Biochemist: The target is the type II nicking enzyme V.XorIIP from Xanthomonas oryzae.

Target sequence: MTDRLSPERRRYLMQQVRSKNTRPEKAVRSLLHSIGYRFRLHRKDLPGTPDIVFPSRRLVLFVHGCFWHGHGCRIGQLPKSRLDYWSPKIEANRARDQRKEAALAAEGWRVAVVWQCELSDLGALEARLRNILDPS

Starting binder: QSAAVKEFMRIVKNEPDDEKAADKILELAEKNGLGENDLGRYMVKAAEKGLPSDKIHIILDLIFQ

Predicted complex (target, then binder):
């Protein structure tokens, strides 16, 4: 079929989709910068390759898409059809998230998650991030 | 990127071959710098517009295998 990607091209594009820096991550980084926090990105030497790392605070931050990571919000709702098809995929992602968090915790890291849906209220997100980064 | 989500929906709606649709969506993602969270967001928007969620999820399963 003349319109089909080669296997090599398809594999490359699939990898790019999985590994790309996303708009939710960029928005969280921009917010952290604007309120004066500094961080490191995508530490491959850590379990789970966390999106955002605060070494001096021993903290890692993941930015999760609500659908793929199974958040309970409106965006995170499973489709009403084909649950036998979709539930295992979302459960596998949740299990992987739990393993990454456990591995990080075992190495002495605090782990926090920012959900895609939290970007709709940056004031509330700022307050939550400040409490995580500088607990009273 | 409203143009990219419109094209996503057009592919889902008009391409009957799921593998061809997946290939077109991969090319759309490259052209527009889309990652997996963007495609998940597009799926939600497509479902809100009444497009068949089963077809969308089959296509994305082909992409994320």
């Amino acid at each position: 079929m003349t319109d089909r990607l080669s296997p090599e091209r398809r594999r490359y594009l699939m990898q790019q989709v999985r590994s790309k820096n996303t708009r939710p991550e960029k928005a969280v980084r921009s917010l952290l910068h604007s309120i004066g926090y500094r961080f490191r990105l995508h530490r491959k030497d850590l379990p789970g390759t966390p999106d955002i790392v605060f070494p001096s605070r021993r903290l890692v931050l993941f930015v999760h898409g609500c659908f793929w990571h199974g958040h309970g919000c409106r965006i995170g709702q499973l489709p009403k059809s084909r649950l036998d098809y979709w539930s295992p995929k979302i459960e596998a992602n949740r299990a992987r998230d739990q393993r990454k968090e456990a591995a990080l915790a075992a190495e002495g890291w605090r782990v926090a998650v920012v959900w895609q849906c939290e970007l709709s209220d940056l004031g509330a997100l700022e307050a939550r991030l400040r409490n995580i980064l500088d607990p009273s | 990127q409203s143009a990219a989500v419109k094209e996503f929906m057009r592919i889902v709606k008009n391409e009957p071959d799921d593998e061809k649709a997946a290939d077109k969506i991969l090319e759309l993602a490259e052209k527009n710098g889309l990652g997996e969270n963007d495609l998940g967001r597009y799926m939600v928007k497509a479902a809100e517009k009444g497009l068949p969620s089963d077809k969308i999820h089959i296509i994305l399963d082909l992409i994320f295998q």

Structural biologist: Every structure and binding effect we discuss is computed, not measured.

Biochemist: The first round changes the binder's Lys20 to Leu in helix 2, plus Asn37 to Asp and Arg41 to Gln in helix 3. What happens?

Structural biologist: The modelled interaction gets stronger, making this the current lead. Leu20 packs against target Asp3 as well as Arg4, and Gln41 hydrogen-bonds to target Gln116. Asp37 adds a hydrogen bond to the target's Gly65 backbone, a natural partner for a carboxylate. The credit can't be divided.

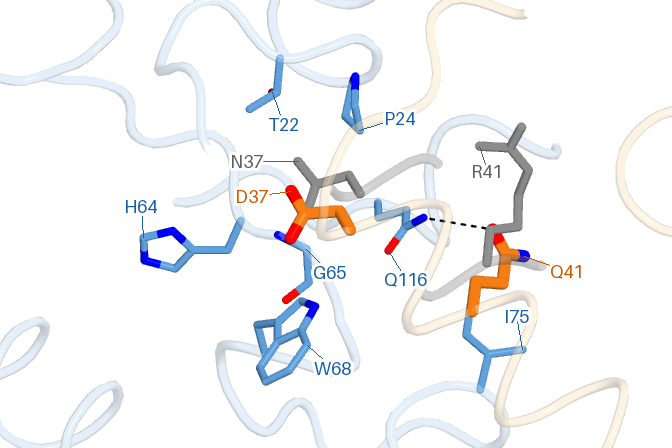
Asn37 to Asp and Arg41 to Gln near target Gly65 and Gln116, with old side chains gray, new ones orange and target residues blue. Throughout, dashed lines are the polar contacts of just the one model drawn; the discussion ignores those that don't recur across predictions.

Biochemist: What about Leu20 to Lys, with Asp38 to Glu in helix 3?

Structural biologist: That comes out behind in the prediction. Lys20 forms a salt bridge with target Asp3 but leaves Arg4. Glu38 trades a salt bridge with target Arg23 for packing and a backbone hydrogen bond. Either loss could matter.

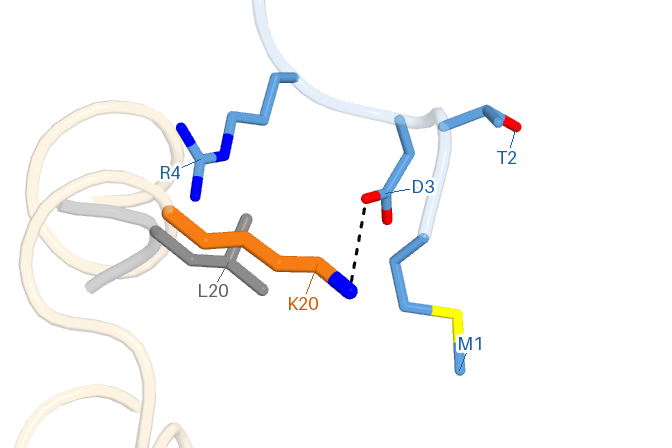
Leu20 to Lys beside target Asp3 and Arg4.

Biochemist: And Asn32 to His in helix 2, with Leu34 to Asn in the following loop?

Structural biologist: The pair is predicted to be neutral, so the current lead stays. The backbone of His32 hydrogen-bonds to target Arg23, while position 34 only grazes the target before and after. Both seem peripheral.

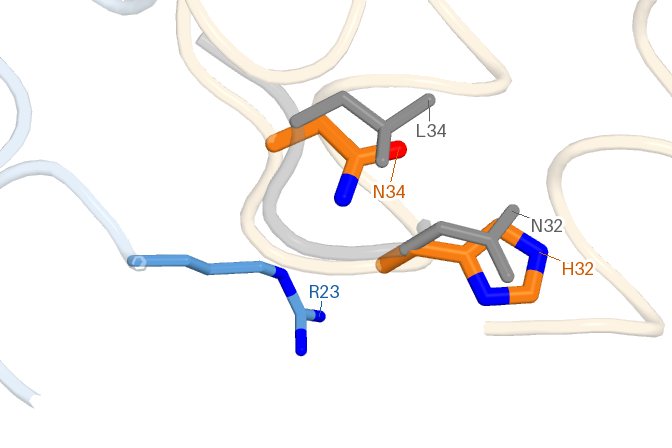
Asn32 to His and Leu34 to Asn near target Arg23.

Biochemist: Gly40 to Ala, in helix 3?

Structural biologist: The modelled interaction is essentially unchanged, and Gly40 stays. The added methyl rests against target Phe67 and Trp68, which glycine only brushes, but binder Met43 loses target Trp86, perhaps cancelling any gain.

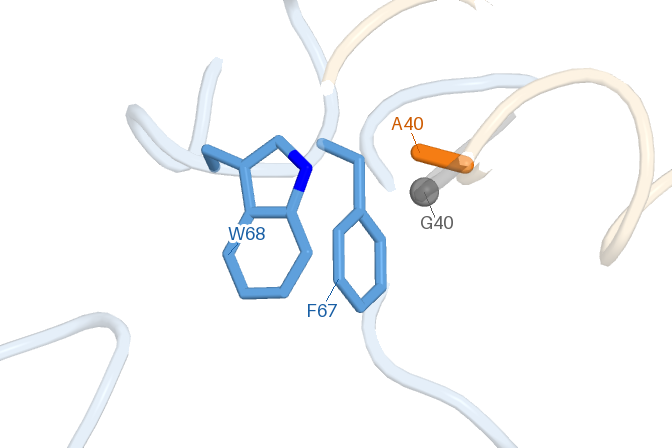
Gly40 to Ala beside target Phe67 and Trp68.

Biochemist: In helix 4, how do Ser53 to Phe and His57 to Ala fare?

Structural biologist: They are computed to be favorable and join the current lead. Phe53 replaces a hydrogen bond to target Ser81 with packing on Arg82, Tyr85 and Trp86. Ala57 gives up histidine's hydrogen bond to target Trp86 and touches Tyr85. The edits may cooperate, with alanine making room for a ring that suits this aromatic patch.

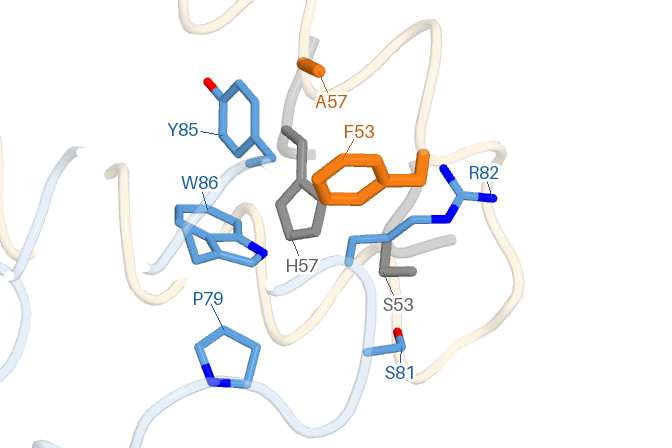
Ser53 to Phe and His57 to Ala near target Arg82, Tyr85 and Trp86.

Biochemist: Next are Glu19 to Tyr in helix 2, Leu34 to Tyr, and Asp61 to Gln in helix 4.

Structural biologist: This is expected to be a much weaker binder. No reliable binding arrangement emerges, so the new contacts are unknown. Removing the acids that pair Glu19 with target Arg4 and Asp61 with target Lys89 is a plausible cause.

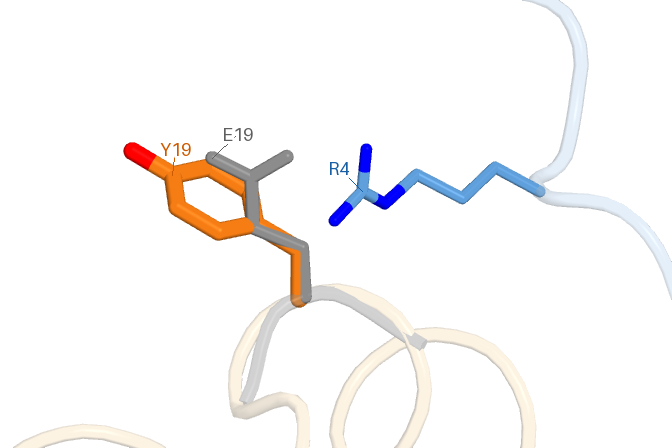
Glu19 to Tyr near target Arg4, with the variant overlaid on the earlier pose.

Biochemist: Suppose we take Glu19 to Gln, Leu26 to Glu in helix 2, and Glu36 to Asp in helix 3?

Structural biologist: The modelled interaction gets weaker, and the binder shifts. Gln19 loses target Arg4, Glu26 leaves target Leu13 and Met14 for Arg11 and Arg18, and Asp36 swaps a backbone bond with target Val17 for pairing with Arg18. The new salt bridges apparently don't repay the lost contacts.

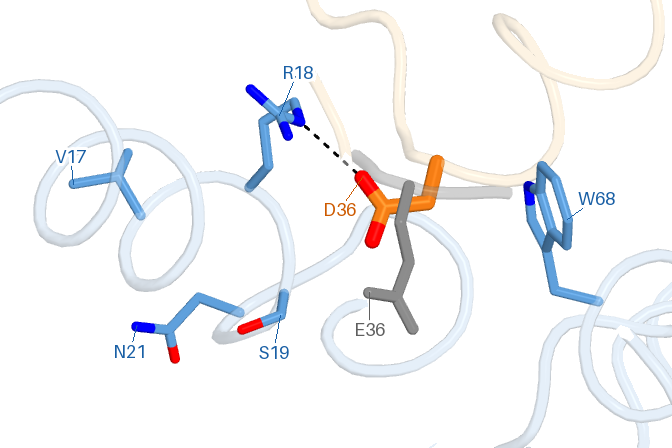
Glu36 to Asp near target Val17, Arg18 and Trp68.

Biochemist: Leu34 to Glu with Phe53 to Tyr?

Structural biologist: The prediction puts that far behind. Glu34 gains a salt bridge with target Arg23, but Tyr53 abandons target Arg82, Tyr85 and Trp86 for Pro79 and Lys80. Binder Asp37 also loses hydrogen bonds. The extra hydroxyl may fit the aromatic patch poorly.

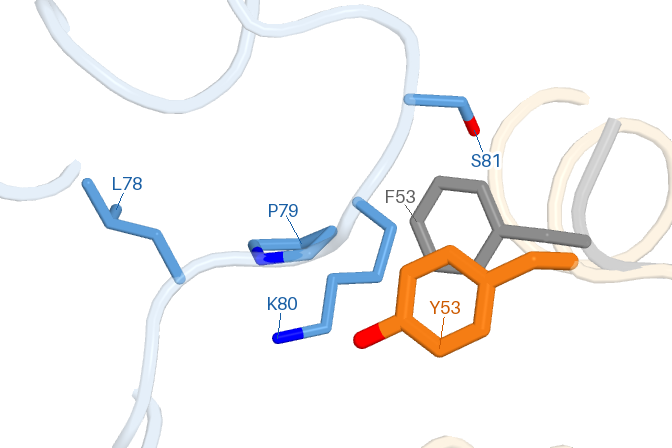
Phe53 to Tyr near target Pro79 and Lys80, with the old binder overlaid on the new pose.

Biochemist: What of Glu19 to Val, Leu26 to Ala, and Ile63 to Val in helix 4?

Structural biologist: Together they are predicted to be strongly deleterious. Val19 touches target Arg4 but cannot form a salt bridge, and Ala26 keeps target Met14 while losing Leu13. Val63 packs on target Met14 and Val17, evidently too little to compensate.

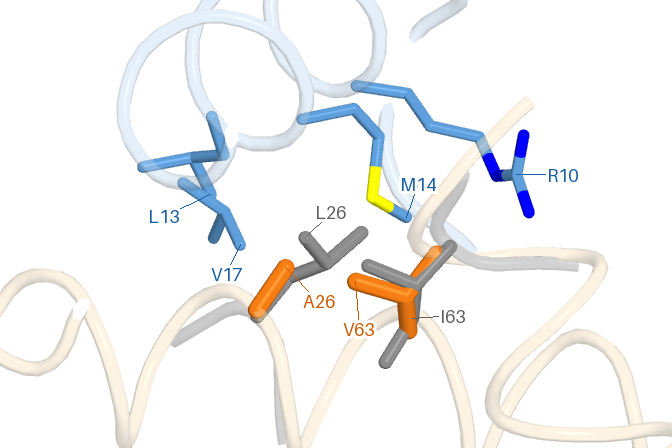
Leu26 to Ala and Ile63 to Val near target Leu13, Met14 and Val17.

Biochemist: And Glu27 to Gln in helix 2, with Glu36 to Lys?

Structural biologist: We should expect a weaker binder. Gln27 keeps target Leu5 and hydrogen-bonds to the Asp3 backbone, but Lys36 loses a backbone hydrogen bond to target Trp68. A positive charge near target Arg18 may also be unwelcome.

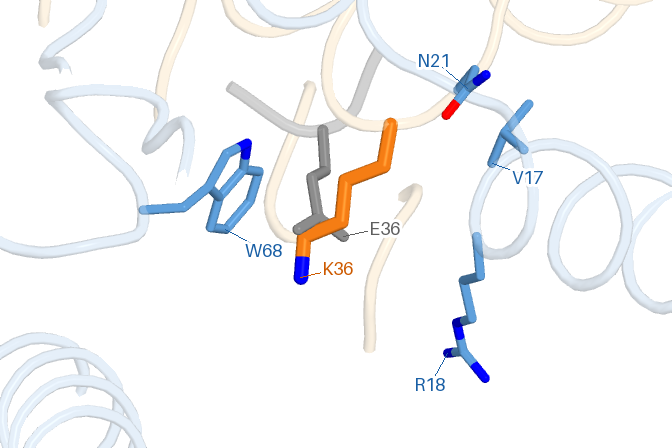
Glu36 to Lys near target Val17, Arg18 and Trp68.

Biochemist: What does Gln41 to Arg do alone?

Structural biologist: Restoring arginine is predicted to be beneficial, and it enters the current lead. Both residues pack on target Phe67. Arginine can stack its charged group on aromatic rings, but the contacts don't explain the gain.

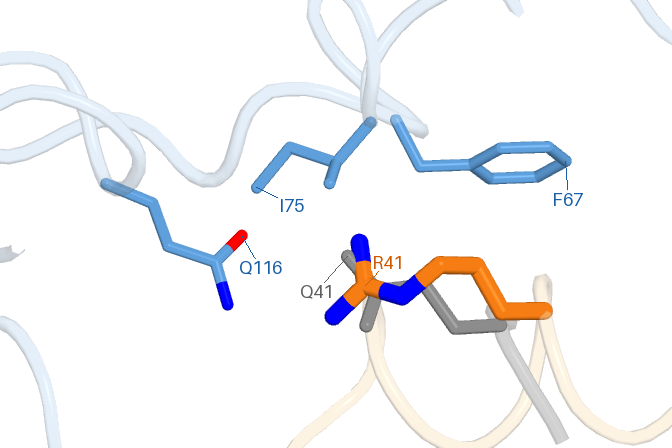
Gln41 to Arg near target Phe67, Ile75 and Gln116.

Biochemist: How about Asp37 to Asn with Phe53 to Lys?

Structural biologist: The modelled interaction gets much weaker. Asn37 loses aspartate's hydrogen bonds to the target backbone at Cys66, Phe67 and Trp68. Lys53 leaves the aromatic patch and merely skims target Ser81. Two likely anchors go at once.

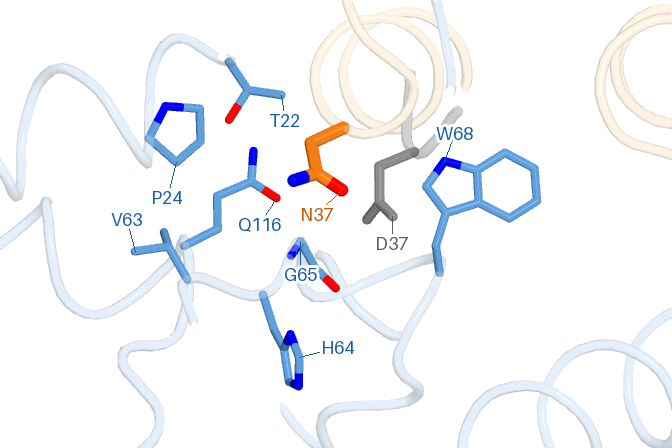
Asp37 to Asn near target Gly65 and Trp68.

Biochemist: Leu26 to Phe and Asn32 to Phe?

Structural biologist: That is computed to be unfavorable. Phe26 adds target Arg10 and Val17 to leucine's partners, while position 32 still only grazes target Arg23. The contacts offer no clear reason, but broader packing needn't mean a better fit.

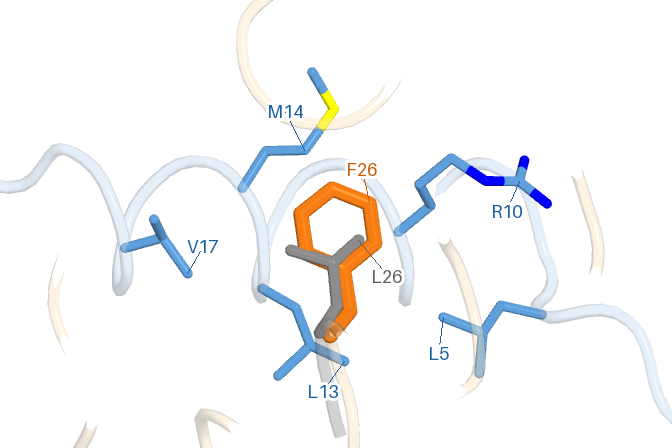
Leu26 to Phe among target Arg10, Leu13, Met14 and Val17.

Biochemist: Now Glu30 to Val in helix 2, and Met43 to Ser in helix 3?

Structural biologist: This comes out ahead in the prediction and becomes the current lead. Val30 gives up a salt bridge with target Arg9 and packs on Leu13 and Gln16, plausibly suiting the greasy leucine. Ser43 keeps methionine's contact with target Trp86, and binder Glu36 now pairs with target Arg18. Neither edit is tested alone.

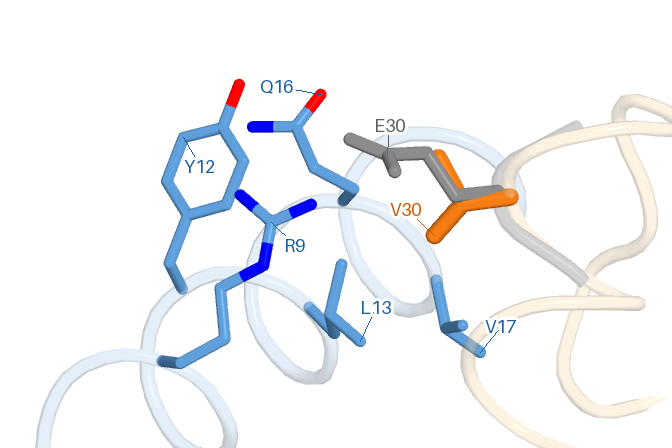
Glu30 to Val near target Arg9, Leu13 and Gln16.

Biochemist: What if Gly40 to Ala comes with Ala57 to Ile?

Structural biologist: The pair is predicted to be deleterious. Ala40 packs on target Phe67, Trp68 and Trp86, Ile57 still touches target Tyr85, and binder Glu36 loses its salt bridge. Since Ala40 is neutral earlier, crowding by isoleucine is my suspicion, though the surrounding sequence has changed.

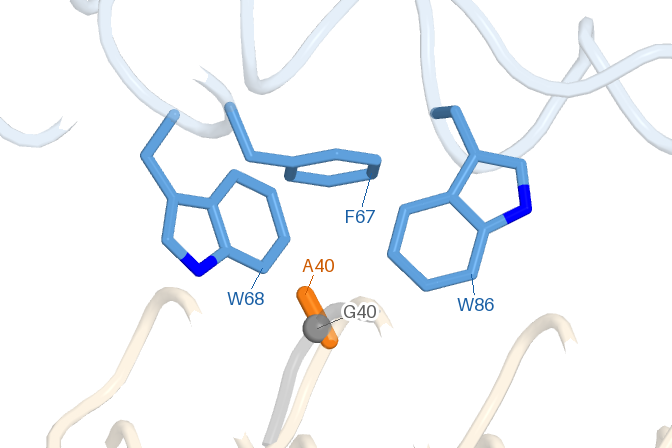
Gly40 to Ala beside target Phe67, Trp68 and Trp86.

Biochemist: And Asp23 to Glu and Lys24 to Tyr in helix 2, with Asp61 to Val?

Structural biologist: It falls well behind in the prediction. Glu23 switches its salt bridge from target Arg10 to Arg4, and position 24 has no lasting contact either way. Val61 loses both target Tyr85 and Lys89, a likely cost of removing the carboxylate.

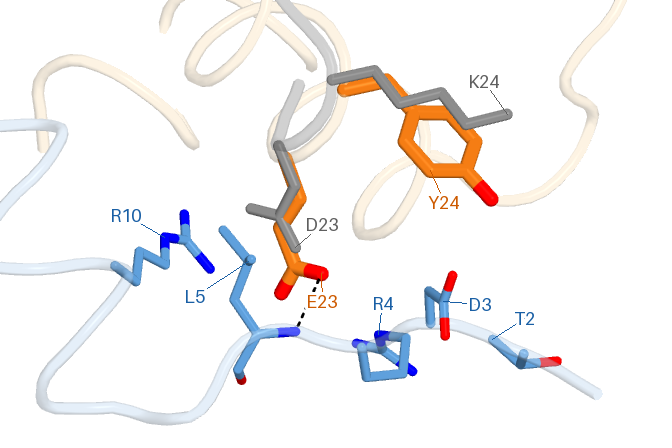
Asp23 to Glu and Lys24 to Tyr, with target Arg4, Leu5 and Arg10.

Biochemist: Which design is best overall?

Structural biologist: The one carrying Leu20, Val30, Asp37, Ser43, Phe53 and Ala57. It is expected to be a much stronger binder than the start, with a confidently modelled interface.

Final binder: QSAAVKEFMRIVKNEPDDELAADKILELAVKNGLGEDDLGRYSVKAAEKGLPFDKIAIILDLIFQ

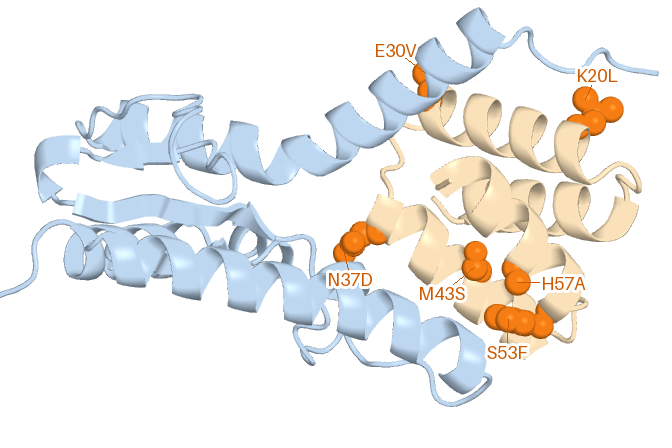
The final complex, with the target pale blue, the binder pale orange and side chains that differ from the start as orange spheres.

Biochemist: So what does this target want from a binder?

Structural biologist: The predictions favor acids at binder positions 19, 23, 36 and 61, facing target Arg4, Arg10, Arg18 and Lys89, and Asp37 against the target backbone from Cys66 to Trp68. They favor Phe53 on target Tyr85 and Trp86, with a small residue at 57, and Arg41 on target Phe67. Helix 2 does best with aliphatic side chains: Leu20 along the target's N-terminus, and Leu26 and Val30 on target Leu13.

They disfavor removing those acids, putting Tyr or Lys at 53, or making position 26 smaller, aromatic or charged. Most of these preferences are inferred from combined edits, and only Arg41 shows a predicted gain on its own.